Side chains at the interface of a minibinder and a Corynebacterium DUF2283 protein

A tryptophan stood near one end of the binding site on the target, a DUF2283 domain-containing protein from Corynebacterium. From there the site ran along a helix, flanked by a C-terminal strand and an N-terminal loop, and a 70-residue minibinder laid its strands across this surface. All structures and binding effects described here were computed, and none was tested experimentally.

Target sequence: MNTQETKPFDIETAYIKVNNNYVEYSVAINENVIAELDDEDTLVGVKLLSVKEIPSFEEIESHVDINWDDEETLERGLWRVGFCIRLQKAVALAKEINNSPPPNNAGEDFVNIIHV

Starting binder: SPRDYSKFRFVAKKTKKAVIVDLRAQHARLGDVLHARVRLIPSNDVEIRTFEPDDNGDPVLVGREFYNLN

A model of the two together, with the target as the first chain:
Amino acid sequence: MNTQETKPFDIETAYIKVNNNYVEYSVAINENVIAELDDEDTLVGVKLLSVKEIPSFEEIESHVDINWDDEETLERGLWRVGFCIRLQKAVALAKEINNSPPPNNAGEDFVNIIHV
Amino acid sequence: SPRDYSKFRFVAKKTKKAVIVDLRAQHARLGDVLHARVRLIPSNDVEIRTFEPDDNGDPVLVGREFYNLN
């Protein structure tokens, strides 16, 4: 069996699973977001075709039924995808710094604080 | 998301041995904390450390993964 592993900072798509129910069918919430639903028409998982467009919890909730117990799981999943994108940016920033002289570096170190 | 209730912080540092980028976030509503440190060394290897706060809020290392970027 062949498996492909990607680095956590090289993701382009994402899947957020909120429970272990059987996926009965899927519906597109929009051009980027696909909801997977069980036989009770309740959310099992969310596919993001591109991580560059992360939907809000409210956008998903307005289109599909979500079990109460799964709401925080979905919210955490969306937030964790956002963190993975920031991790990708952190790796890219490290590579940029490594390949270029840092601005105004007078010693061994410089510090740059970025709020997003 | 146009309404981001968490804040992400990047702190970058270049030392003699490595480039280090520290990434932190806290979910404003759920309180969850994510903390990772990227360390890129001259051999083009990257180490990613993940941390969780202890009872005093101090970071505790909970994961280390290594990747080669070549």

The tryptophan, target Trp79, initially met binder Ser6, His27, Asp32 and Leu34. Farther along, binder Val19, Val21, Val38 and Leu40 covered the helix from Ala90 to Asn98, while the binder's first strand paired with the backbone of target Asn112 and Ile114. Each step mutated the best design so far, the incumbent, and was judged against it.

The first step, I41E, left predicted target engagement comparable to that of the start. Binder Ile41, on the third strand, had no steady partner, and the glutamate only grazed target Asn98. Little changed at the interface, and the starting design remained the incumbent.

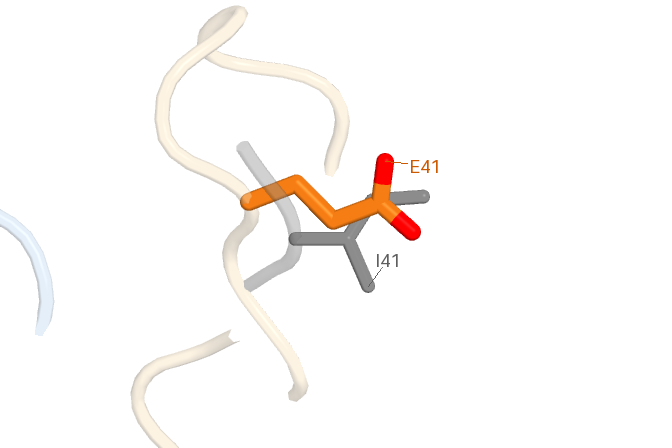
The I41E mutation, with the old side chain gray and the new one orange; target residues, blue in close-ups, are too distant to be drawn here. Throughout, dashed lines are the polar contacts of just the one model drawn; the description keeps to bonds found in a majority of the models.

I'd call the next step, F8Y/V11F/L23F, neutral for predicted binding. Binder Tyr8 kept target Arg86 but exchanged Gly82 and Phe83 for Val116. Binder Phe11 settled against target Val111 and Ile113, and binder Phe23 met the same helix residues as the leucine had. The extra aromatic bulk seemed to redistribute contacts without net benefit, and it was not kept.

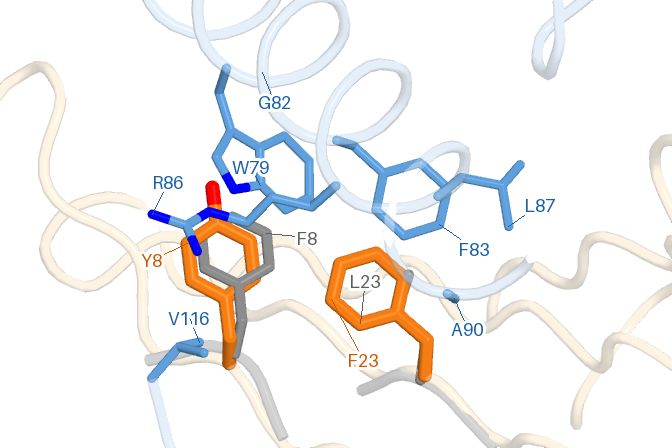
F8Y and L23F, shown with target residues including Phe83, Arg86, Leu87 and Val116.

With V21M in place, modelled binding stayed about level. On the binder's second strand, methionine lay against target Ala90, Leu93 and Ala94, just as valine had. This nonpolar patch apparently accepted either side chain, and the binder kept Val21.

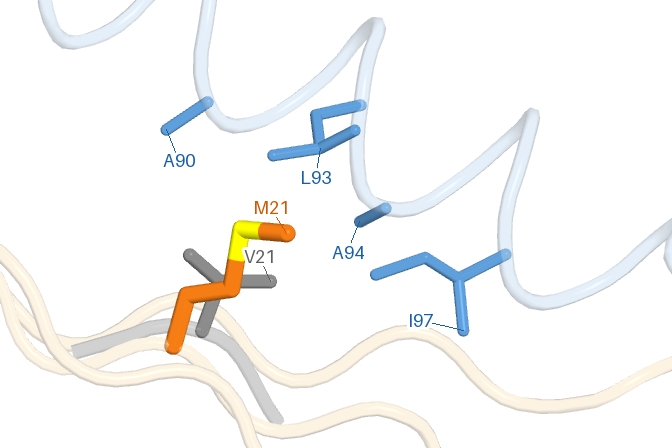
V21M beside target Ala90, Leu93, Ala94 and Ile97.

The K14R/I41E/V46L variant was predicted to be a better binder than the incumbent, and replaced it. Binder Lys14 had simply rested on target Ile97; arginine kept that contact and hydrogen-bonded to the backbone of Ile97 and Ser100. A guanidinium group suits the end of a helix, where carbonyls often lack partners. Binder Leu46, on the fourth strand, reached target Phe9 and Val91, whereas valine had only brushed Phe9. Binder Glu41 made a backbone hydrogen bond to target Asn98. Since I41E alone had been neutral, I suspected the other two mutations, but their contributions were not separated.

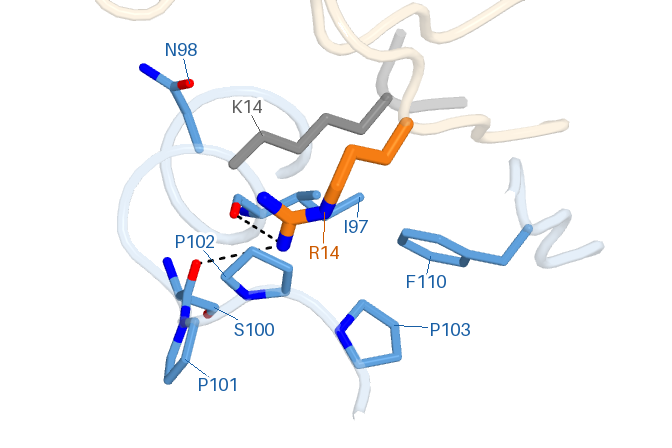
K14R with target Ile97, Asn98, Ser100, the adjoining prolines and Phe110.

With A25L/L40F/L46E, the expected affinity sank far below the incumbent's. No reliable bound arrangement emerged, so there were no new contacts to read. Beforehand, binder Ala25 had touched target Phe83, binder Leu40 had covered target Ala94, Lys95 and Asn98, and binder Leu46 had met target Phe9 and Val91. A carboxylate against that last, greasy pair was a plausible cause, although added bulk at the other positions could also have hurt. All three mutations were dropped.

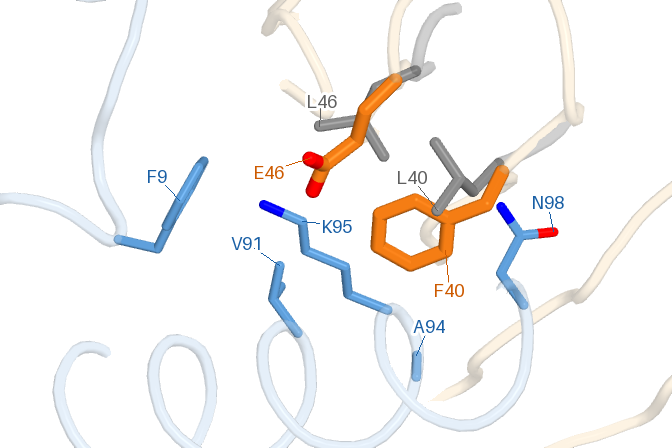
L40F and L46E with target Phe9, Val91, Ala94, Lys95 and Asn98.

Introducing V38Y gave looser predicted binding. Binder Val38, on the third strand, had sat against target Val91. Tyrosine spread over Leu87, Ala90 and Val91 of the helix and hydrogen-bonded to the Leu87 backbone, yet binder Val21 lost target Ala90 and binder Leu46 lost target Val91. I inferred that the ring made its contacts by displacing its neighbours. The valine stayed.

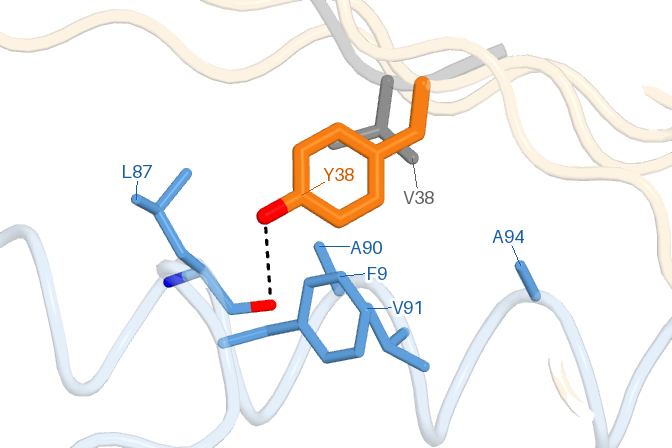
V38Y among target Phe9, Leu87, Ala90, Val91 and Ala94.

After L46F, computed engagement of the target was comparable to the incumbent's. The phenylalanine held on to target Val91 and traded Phe9 for Lys7 in the target's N-terminal loop. There appeared to be room for a larger hydrophobic group but no reward for it, so leucine was retained.

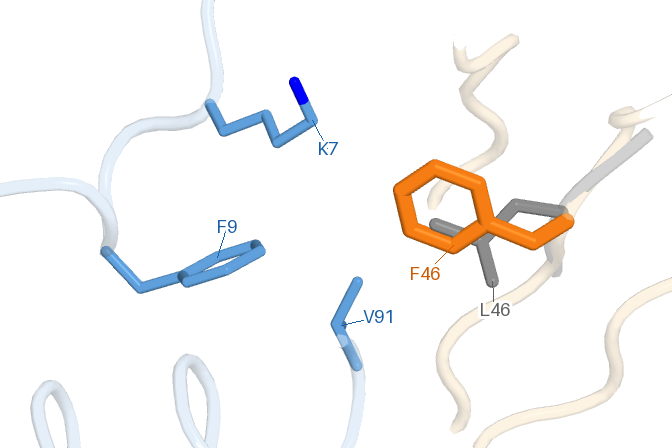
L46F next to target Lys7, Phe9 and Val91.

I'd describe R29D as neutral for modelled binding. Binder Arg29, in a loop, had formed a salt bridge with target Glu75, and the aspartate found no lasting partner. Reversing the charge at so little cost suggested that the bridge was worth little, as is common for ion pairs open to water. The incumbent stood.

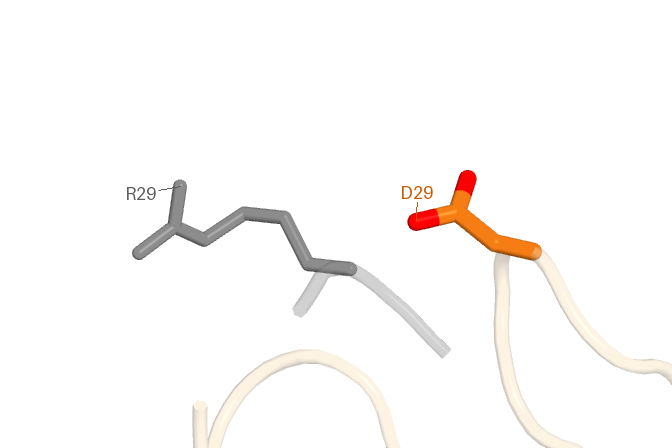
R29D, with the earlier binder laid onto the new pose and no target residue near enough to draw.

With H35L in place, predicted binding rose, and this variant became the incumbent. Binder His35, on the third strand, had only skimmed target Phe83, whereas leucine packed against target Trp79, whose broad indole ring makes a good partner for an aliphatic side chain. Binder Pro2 also settled onto target Glu75, Arg76 and Trp79, while binder Leu23, Ala25 and His27 gave up some helix contacts. Similar shifts had accompanied the neutral L46F and R29D steps, so the leucine's own packing seemed the likelier source of the gain.

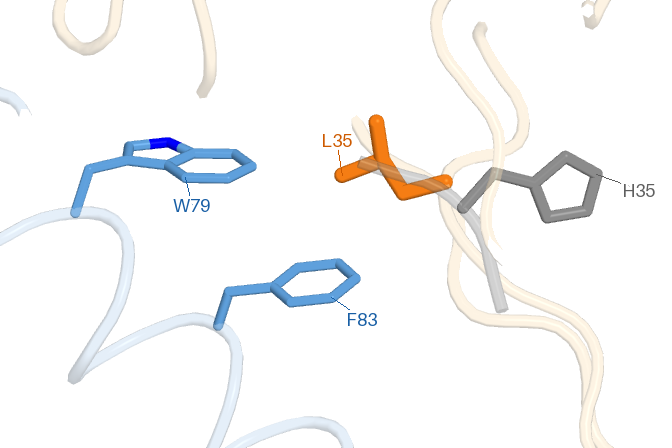
H35L alongside target Trp79 and Phe83.

The Y67V variant was computed to be about as good a binder as the incumbent. Binder Tyr67, on the fifth strand, had lain against target Lys7 and Phe9, and valine scarcely reached Phe9. Binder Leu46 and Leu69 lost their contacts with that ring too. The contacts did not explain why these losses were tolerated, and the tyrosine was kept.

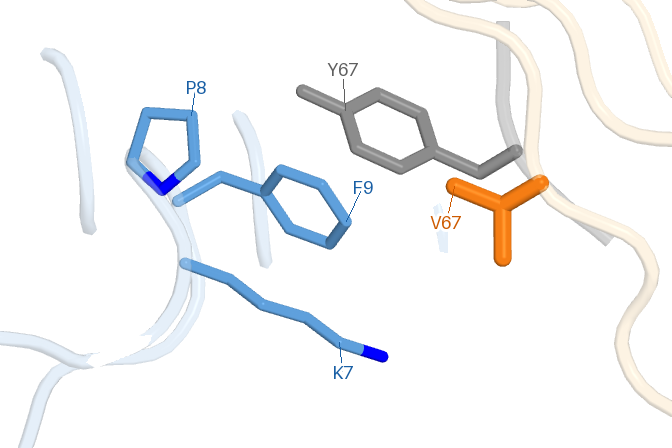
Y67V with target Lys7, Pro8 and Phe9.

The F10L variant's expected affinity rose above the incumbent's, and the mutation was carried forward. On the binder's first strand, leucine let go of target Arg86 but preserved the phenylalanine's packing with Lys89, Ala90, Leu93 and Val116, along with the backbone hydrogen bond to Ile114. Nearby, binder Arg9 gained target Ile113 and binder Ala12 gained target Leu93, although binder Arg14 no longer packed against target Ile97. Perhaps the smaller side chain let the strand seat more closely.

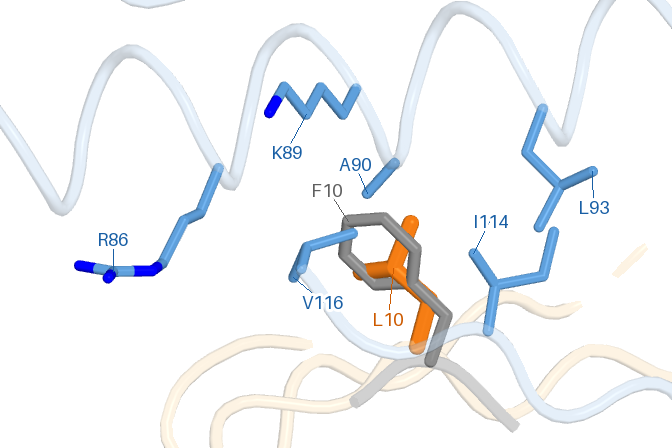
F10L amid target Arg86, Lys89, Ala90, Leu93, Ile114 and Val116.

When K13T/L35K/L40Y was introduced, modelled binding loosened. Binder position 13 hardly touched the target as either lysine or threonine, and binder Tyr40 met target Ala94, Lys95 and Asn98 as leucine had. Binder Lys35, however, lost the leucine's contact with target Trp79, and binder Pro2 came away from the helix. Losing that nonpolar packing was my preferred explanation, though the combined step could not establish it. The variant was set aside.

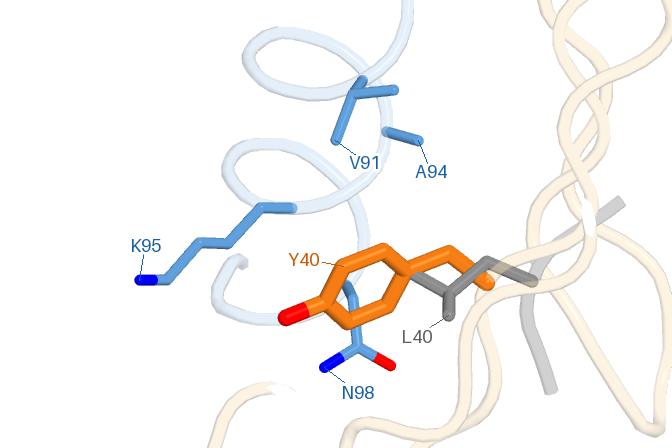
L40Y with target Val91, Ala94, Lys95 and Asn98.

The predicted effect of V38E on target engagement was a large reduction. Valine had rested on target Val91, but with glutamate the binder could not be placed with any certainty. Burying a charge against this nonpolar stretch of helix would presumably cost too much in lost hydration. Taken with V38Y, this argued for a compact hydrophobic side chain, and the incumbent was unchanged.

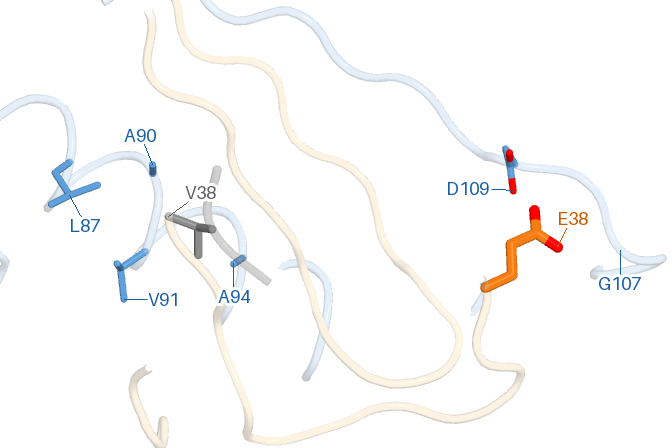
V38E, with the variant laid onto the earlier design's pose, near target residues including Leu87, Ala90, Val91 and Ala94.

I'd call R9T a draw for predicted binding. Binder Arg9 had leaned on target Ile113, and threonine leaned on His115 of the same target strand instead. One contact apparently substituted for the other, and arginine was retained.

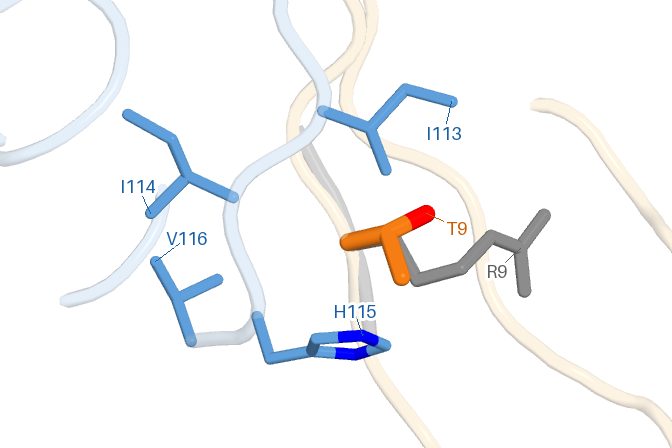
R9T beside target Ile113, Ile114, His115 and Val116.

With V11E in place, computed binding held roughly steady. Valine and glutamate alike made only glancing contact with target Val111, Asn112 and Ile113, so the charge could probably remain hydrated. The mutation was not adopted.

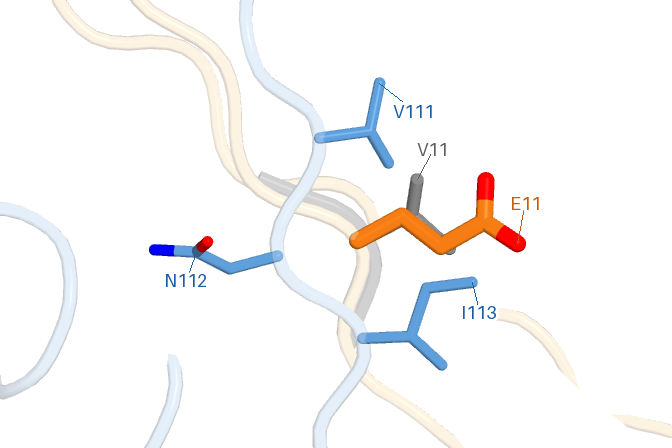
V11E beside target Val111, Asn112 and Ile113.

The K7T variant was predicted to bind about as well as the incumbent. Both lysine and threonine in this binder loop merely brushed target His115, leaving little to gain or lose, and the lysine stayed.

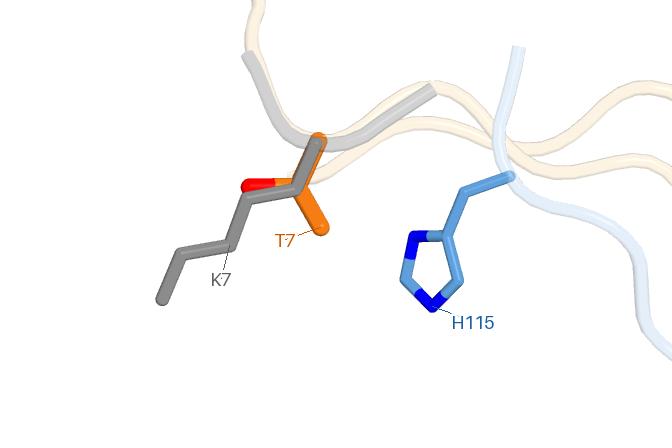
K7T with target His115.

The best design overall was the incumbent established by F10L. It carried F10L/K14R/H35L/I41E/V46L, had a confidently modelled interface, and was predicted to bind far better than the start.

Final binder: SPRDYSKFRLVAKRTKKAVIVDLRAQHARLGDVLLARVRLEPSNDLEIRTFEPDDNGDPVLVGREFYNLN

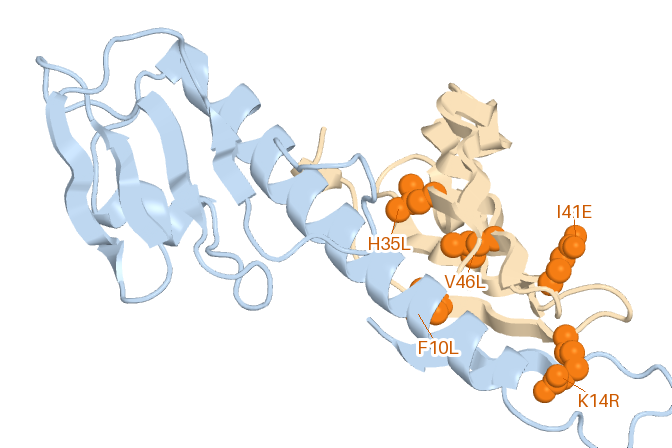
The final complex, with the target pale blue, the binder pale orange and the side chains that differ from the start as orange spheres.

The predictions favored a binder that paired its first strand with target Asn112 and Ile114 and covered the helix with modestly sized hydrophobic side chains. That meant leucine at binder position 10 against target Ala90 and Leu93, leucine at 35 against target Trp79, and valine at 38 against target Val91, with valine or methionine serving at 21. They also favored, on evidence from a combined step, arginine at binder position 14 for the backbone at the helix end and leucine at 46 for target Phe9 and Val91, where phenylalanine did about as well. Binder positions 7, 9, 11, 29, 41 and 67 tolerated the substitutions tried. The clearest things to avoid were charge or a bulky ring at binder position 38 and, less certainly, charge at 35 or 46. Larger aromatic side chains brought no predicted gain in any variant that introduced them.